The target was the crossover junction endodeoxyribonuclease RuvC from Mycobacterium sp.

Target sequence: MRVMGVDPGLTRCGLSVIESGQGRKVIALDVDVVRTPADEQLHRRLLIISDTVEHWMDTHRPDVIAIERVFANHNANTAMGTAQAGGVIALAAAKRDIDVHFHTPSEVKAAVTGNGRADKAQVTEMVTRILALQAKPTPADAADALALAICHCWRAPMIARMAAAEAMAAEARRKYQAKLKAARA

Starting minibinder sequence: MKEAIENIRKEIEALDVSDEARATLLILYDFYVFVFNEAFDQARKLSDDEAIEKFGLPYTENNQRWFVSEMARRLRKKAKELS

The two are predicted to dock like this:
């Protein structure tokens, strides 16, 4: 399975592509950080992100886009820019019929370090070990995008089992309703 | 983890939704609990590599907490859709 990880942000947007093998094996195929000028107009900044993300989707042909879910913090303008970038990325995926999954920062940290409150240095160190990288990924946004894609690769089988449970529950409900209608006849 | 899973069930039973919606949520809850028990009971008996291959996660308390949190989130989302 090939996962494209996206750490959305209007000023800096981390991108990664990871391919999973058997067991815990994951391989980094690509990583970068998209930067947009802070003094550029919003729609132009979003266009830069959109064009780059679409190029990566077309080049790497991922099966899934994993996006980091963030919540509002002390800076509402930063949270809004992150949400706008995330929306553009999700739209690009939808146009290509590529599934999108969201993961929280604590979820990602827990998956790669075992500690949902890990700091940036701990995440970067574990990402470097997991992917057998020759050098630490820089800047931290690159490490975050790699960690996000790793998290999804390792969670994907259980996510699929939960989706199957949802389908089974829907089928069970249809069968129950059909039996109720038959009994009333 | 058993207590956390049971608290989700109690939350569903106390929701202000139709009897049909509550039944739908409880059916879904039962299938999520089945998946949890199958994955984590069997994963205890496997090596970490075998557990990742078969279930996508090694047996750890953090992975159990993740599943229960994700289960609750999905059930709450479904409840909102059925309201």
């Amino acid at each position: 399975m090939r996962v494209m990880g996206v750490d959305p942000g209007l000023t800096r947007c981390g991108l990664s592509v990871i391919e999973s093998g058997q067991g815990r094996k994951v391989i980094a195929l690509d990583v970068d950080v998209v930067r947009t000028p802070a003094d550029e107009q919003l729609h132009r900044r979003l266009l830069i992100i959109s064009d780059t993300v679409e190029h990566w989707m077309d080049t790497h042909r991922p099966d899934v886009i994993a996006i980091e879910r963030v919540f509002a913090n002390h800076n509402a303008n930063t949270a809004m820019g992150t949400a706008q970038a995330g929306g553009v990325i999700a739209l690009a995926a939808a146009k290509r019929d590529i599934d999108v999954h969201f993961h929280t920062p604590s979820e990602v940290k827990a998956a790669v370090t075992g500690n949902g409150r890990a700091d940036k240095a701990q995440v970067t160190e574990m990402v470097t070990r997991i992917l057998a990288l020759q050098a630490k990924p820089t800047p931290a946004d690159a490490a975050d995008a790699l960690a996000l894609a790793i998290c999804h690769c390792w969670r994907a089988p259980m996510i699929a089992r939960m989706a199957a449970a949802e389908a089974m529950a829907a089928e069970a409900r249809r069968k129950y309703q059909a039996k109720l209608k038959a009994a009333r006849a | 983890m058993k207590e956390a899973i049971e608290n989700i069930r109690k939350e569903i039973e106390a929701l202000d939704v139709s009897d049909e919606a509550r039944a739908t949520l409880l059916i879904l809850y039962d299938f999520y609990v089945f998946v949890f028990n199958e994955a984590f009971d069997q994963a205890r008996k496997l090596s970490d590599d075998e557990a990742i291959e078969k279930f996508g996660l090694p047996y750890t308390e953090n992975n159990q907490r993740w599943f229960v949190s994700e289960m609750a989130r999905r059930l709450r989302k479904k409840a909102k859709e059925l309201s």

All structures and binding effects described here, however plausible, were computed rather than measured.

## Step 1: L57V

The call for L57V was that predicted binding stayed about flat. In this binder loop, leucine and the shorter valine both rested against target M158. Elsewhere, binder K54 and F55 gained backbone hydrogen bonds to target R161, while binder T24 lost its packing against target R173. The starting design remained the incumbent.

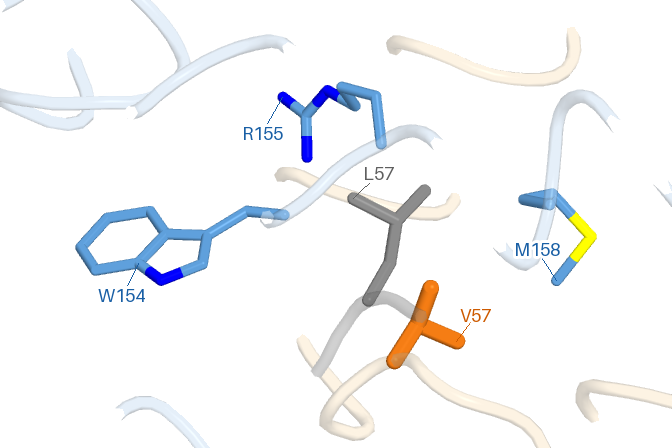
L57V beside target W154, R155 and M158, with the old side chain in gray, the new one in orange and target residues in blue. Here and below, any dashes link polar atoms that lie close in one sampled model; the text counts only contacts that most of the models share.

## Step 2: A39L

Introduced into the incumbent, A39L produced a predicted gain in binding. Alanine in binder helix 2 had touched target M158, whereas leucine reached target R161, whose long aliphatic stem can support a hydrophobic neighbor. Binder N62 also gained a hydrogen bond to target R155, and binder N63 and W66 picked up target M158 and M162, respectively, suggesting a closer fit of helix 4. The mutation was carried forward.

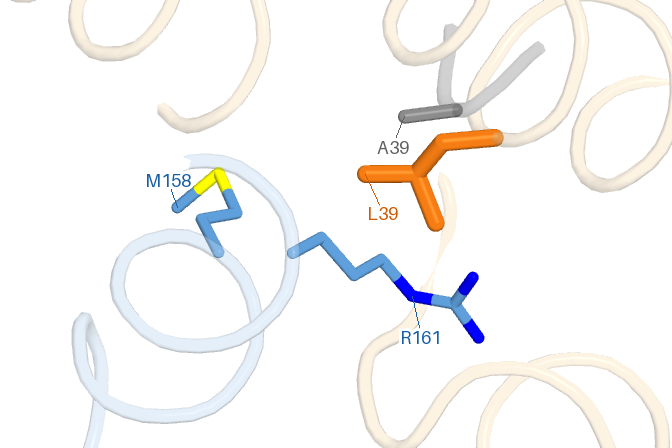
A39L with target M158 and R161.

## Step 3: E20D, F31A, F34K and F55L

Our calculations indicated that E20D, F31A, F34K and F55L together favored complex formation. In binder helix 2, position 20 exchanged a salt bridge with target R173 for a backbone hydrogen bond. F31 had covered target A165, M168, A169 and A172, of which alanine retained only A165, while position 34 stayed clear of the target. In helix 3, F55 had grazed target P157 and R161, and L55 made a backbone hydrogen bond to the latter. Less aromatic bulk may have eased the fit, but no mutation could be credited individually. All four entered the incumbent.

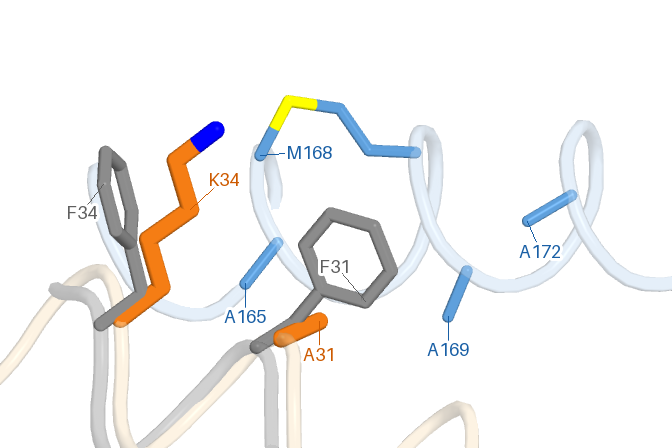
F31A and F34K with target A165, M168, A169 and A172.

## Step 4: D20W

Once D20W was in the sequence, predicted affinity was lower. Tryptophan in binder helix 2 lay against target Y176, Q177 and L180, but the backbone hydrogen bond to target R173 disappeared, as did that between binder L55 and target R161. The added surface apparently did not compensate, and D20 was retained.

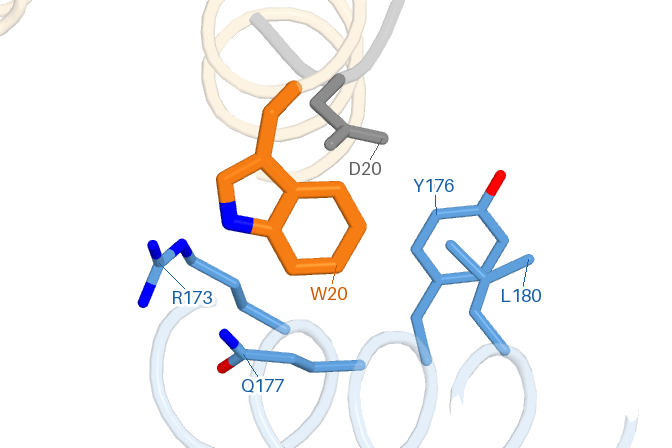
D20W with target R173, Y176, Q177 and L180.

## Step 5: L57V

When L57V was modeled in the current incumbent, the complex was slightly stabilized. The loop residue contacted target M158 before and after, so the contacts did not explain the gain. Because the same mutation had been neutral in step 1, its small benefit may have depended on the intervening changes. V57 was carried forward.

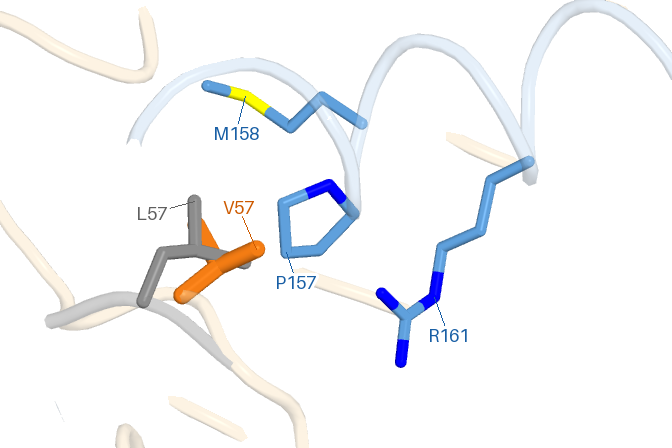
L57V with target P157, M158 and R161.

## Step 6: T24Y, A31W, L39Q and F67V

For T24Y, A31W, L39Q and F67V, the computed call was that binding went sharply down. In binder helix 2, Y24 spread over target A169, A170 and R173 but lacked threonine's hydrogen bond to R173. W31 added target M168, and Q39 replaced packing against target R161 with a hydrogen bond while touching M158. In helix 4, valine kept target M158 but fell short of M162. Crowding along helix 2 and thinner hydrophobic cover were plausible causes that could not be separated. The incumbent was kept.

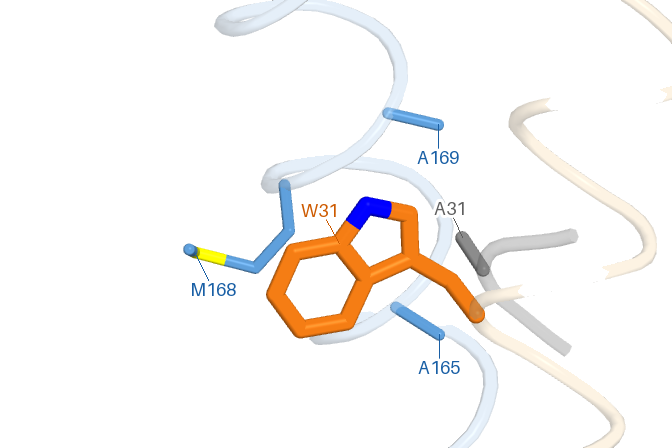
A31W with target A165, M168 and A169.

## Step 7: N63L

Placed in the incumbent, N63L produced a loss in predicted binding. Asparagine in binder helix 4 had hydrogen-bonded to target R155 and touched M158. Leucine, whose side chain cannot hydrogen-bond, merely leaned on R155, and neighboring binder N62 also lost its bond to that arginine. This suggested that the polar pairing mattered, and N63 was retained.

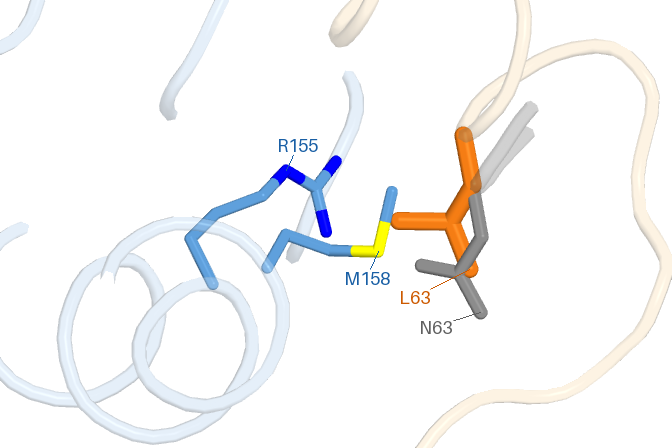
N63L with target R155 and M158.

## Step 8: W66R

The calculations indicated that W66R disfavored complex formation. The tryptophan in binder helix 4 had hydrogen-bonded to target E107 while nestling among E107, R155, M158, I159 and M162. Arginine retained only R155 and M158, and brought its positive charge close to that of R155. Lost packing, the missing hydrogen bond and repulsion probably all contributed. The mutation was not adopted.

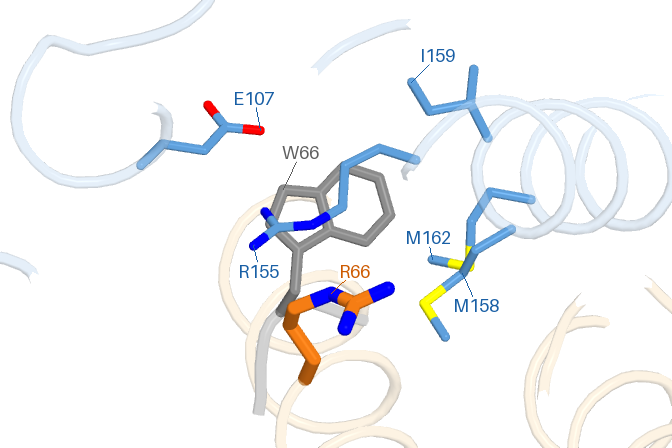
W66R with target E107, R155, M158, I159 and M162.

## Step 9: A23N

With A23N in the sequence, expected affinity was essentially unchanged. Alanine in binder helix 2 had sat against the ring of target Y176, which the larger, polar asparagine only brushed. That contact therefore seemed to contribute little, and the incumbent stood.

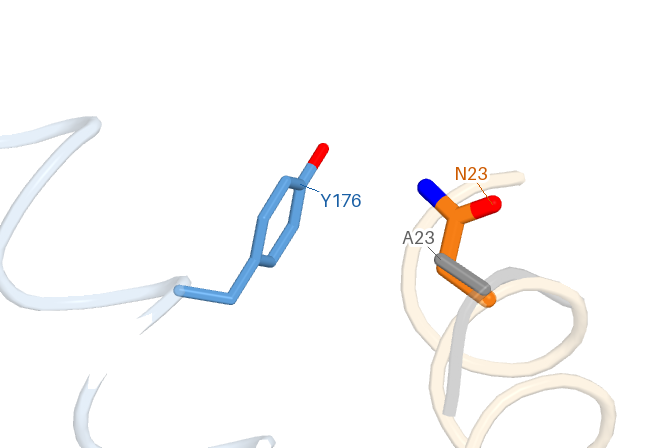
A23N with target Y176.

## Step 10: L28V, N62V, N63Q and M71L

When L28V, N62V, N63Q and M71L were modeled together, the complex was strongly destabilized. L28 in binder helix 2 had rested on target E166 and A169, whereas valine made only glancing contact. In helix 4, V62 lost hydrogen bonds to the target A110 backbone and R155, Q63 also lost its bond to R155, and L71 gave up a marginal contact with target M162. The loss of bonding to R155 echoed step 7, although its share of the effect was not isolated. None of the mutations was kept.

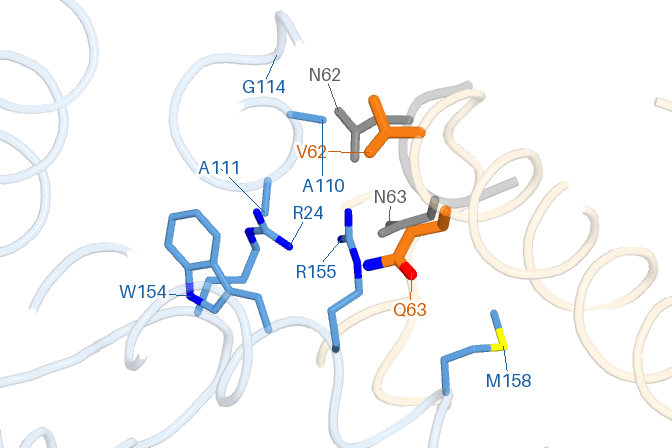
N63Q and N62V with target R24, A110, A111, G114, W154, R155 and M158.

## Step 11: E70M

The prediction for E70M was roughly flat binding. Glutamate and methionine in binder helix 4 both lay against target M162, so a more hydrophobic side chain brought no evident advantage there. Binder R73 also ceased to sit near the like-charged target R69, without net benefit. The incumbent kept E70.

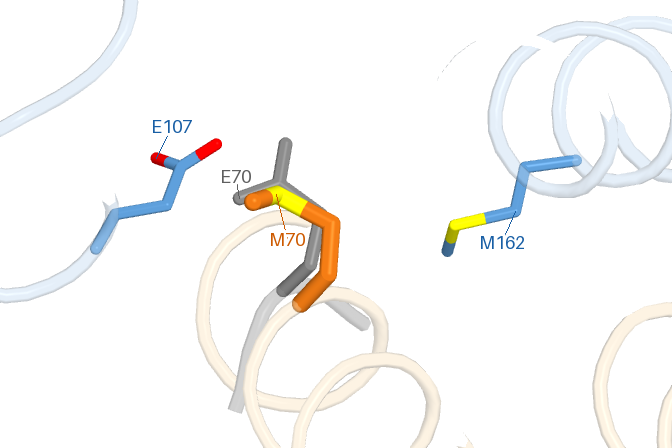
E70M with target E107 and M162.

## Step 12: N62T

Introduced into the incumbent, N62T produced no net change in predicted binding. Threonine in binder helix 4 settled against target A110 without asparagine's hydrogen bonds to the A110 backbone and R155. Those bonds thus appeared dispensable, at least with binder N63 in place. The incumbent was unchanged.

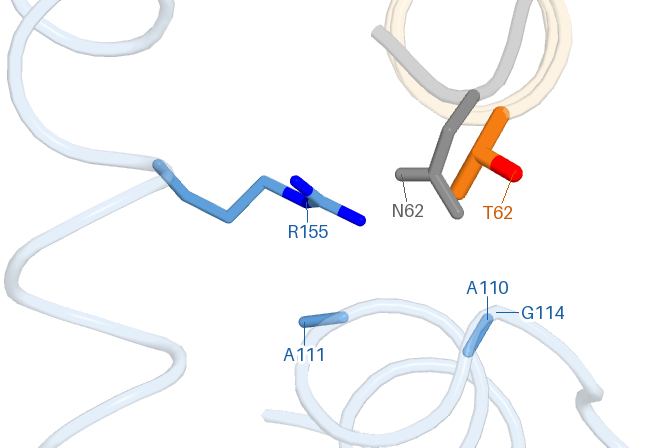
N62T with target A110, A111, G114 and R155.

## Step 13: V57W

Our calculations indicated that V57W strongly disfavored complex formation. The binder's loop valine had contacted only target M158, while tryptophan also reached W154 and R155. However, binder I27, V35 and I52 lost contact with target R173, A165 and G23, respectively. Such scattered losses suggested that the bulky ring shifted the binder's overall placement, and V57 was retained.

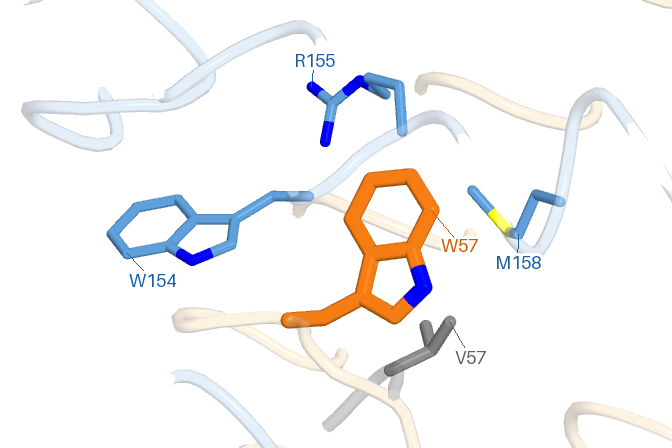
V57W with target W154, R155 and M158, the old binder being superimposed on the new pose.

## Step 14: A14S, V35A, R44K and N62E

Once A14S, V35A, R44K and N62E were in the sequence, computed affinity was about the same. Binder positions 14 (helix 1) and 44 (helix 2) had no persistent target contact before or after. Alanine at 35 loosened the hold of helix 2 on target R161 and A165, while E62 replaced asparagine's hydrogen bonds with a salt bridge to target R155. These effects may have been small or may have offset each other. The incumbent stood.

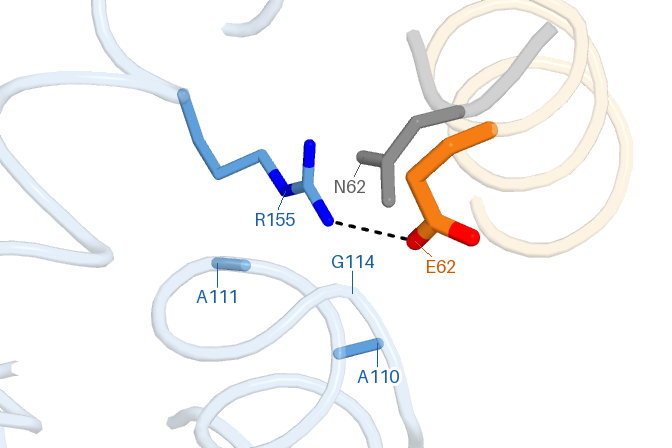
N62E with target A110, A111, G114 and R155.

## Step 15: L28D

When L28D was modeled, the stability of the complex was largely unaffected. Aspartate in binder helix 2 kept leucine's contact with target A169, lost E166 and formed a salt bridge with R173. Binder T24 lost its hydrogen bond to that arginine, while binder D20 engaged target Y176, L180 and R184. Gains and losses apparently balanced, and L28 was kept.

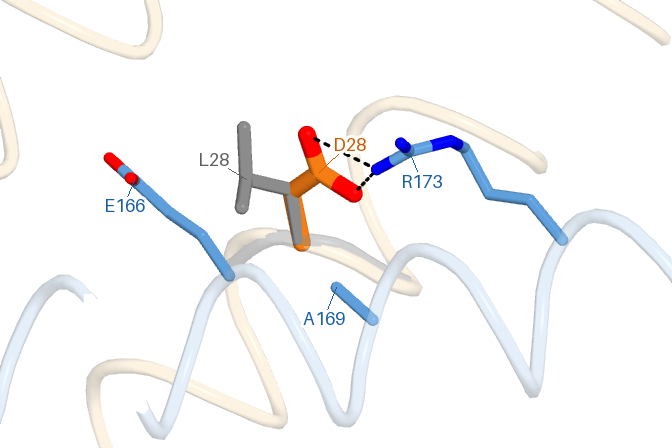
L28D with target E166, A169 and R173.

## Step 16: D20E, N62S, N63D and K77E

The call for D20E, N62S, N63D and K77E was that predicted binding went down. In binder helix 2, position 20 went from faint contact to a backbone hydrogen bond with target R173. In helix 4, S62 preserved asparagine's hydrogen bonds, D63 traded a hydrogen bond for salt bridges with target R24 and R155, and position 77 stayed off the interface. These local contacts did not explain the decline, although binder T24, V35 and I52 each lost some packing. The set was not adopted.

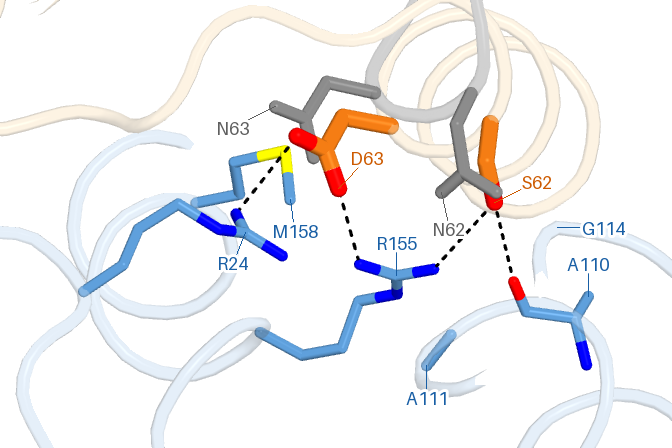
N62S and N63D with target R24, A110, A111, G114, R155 and M158.

## Step 17: V35Y

Placed in the incumbent, V35Y produced a predicted loss in binding. Tyrosine in binder helix 2 kept valine's contacts with target R161 and A165 and added A164 and M168. No lost contact accounted for the result, though the ring may have been too large for this closely apposed surface. V35 was retained.

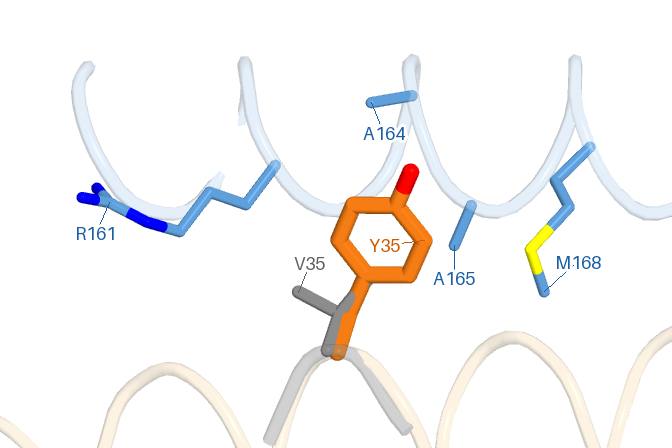
V35Y with target R161, A164, A165 and M168.

## The resulting design and the target's preferences

The best design was the incumbent from step 5, carrying E20D, F31A, F34K, A39L, F55L and L57V. Its predicted binding was far better than that of the start, and its interface was modeled with confidence.

Final sequence: MKEAIENIRKEIEALDVSDDARATLLILYDAYVKVFNELFDQARKLSDDEAIEKLGVPYTENNQRWFVSEMARRLRKKAKELS

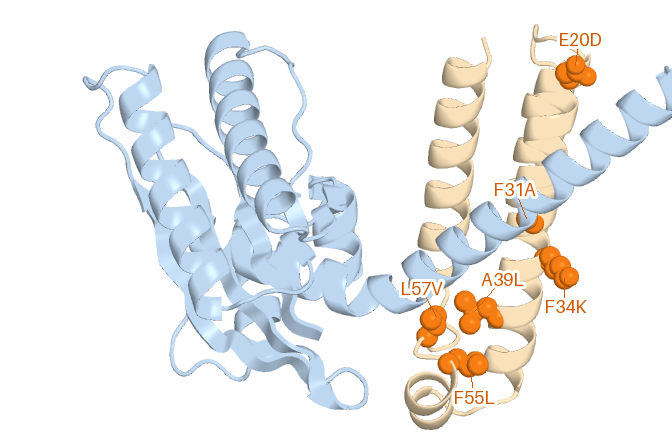
The whole final complex, with the target in pale blue, the binder in pale orange and side chains that differ from the start as orange spheres.

The predictions favored hydrophobic cover over target M158, I159 and M162, bordered by hydrogen bonds. The clearest support was for tryptophan at binder position 66, bonded to target E107, asparagine at 63, bonded to target R155, and leucine at 39, against target R161. Binder T24, I27, Y32, F67 and R74 also lined the interface but were never varied alone. Binder positions 23, 28, 62 and 70 each tolerated a substitution.

Where the binder met the alanine-rich face of the target helix, the favored designs had compact side chains, alanine at 31 and valine at 35, and valine also suited loop position 57. The predictions argued against a positive charge at binder position 66, against replacing N63, and against large aromatics at 20, 35 and 57, which touched more of the target yet lowered computed binding.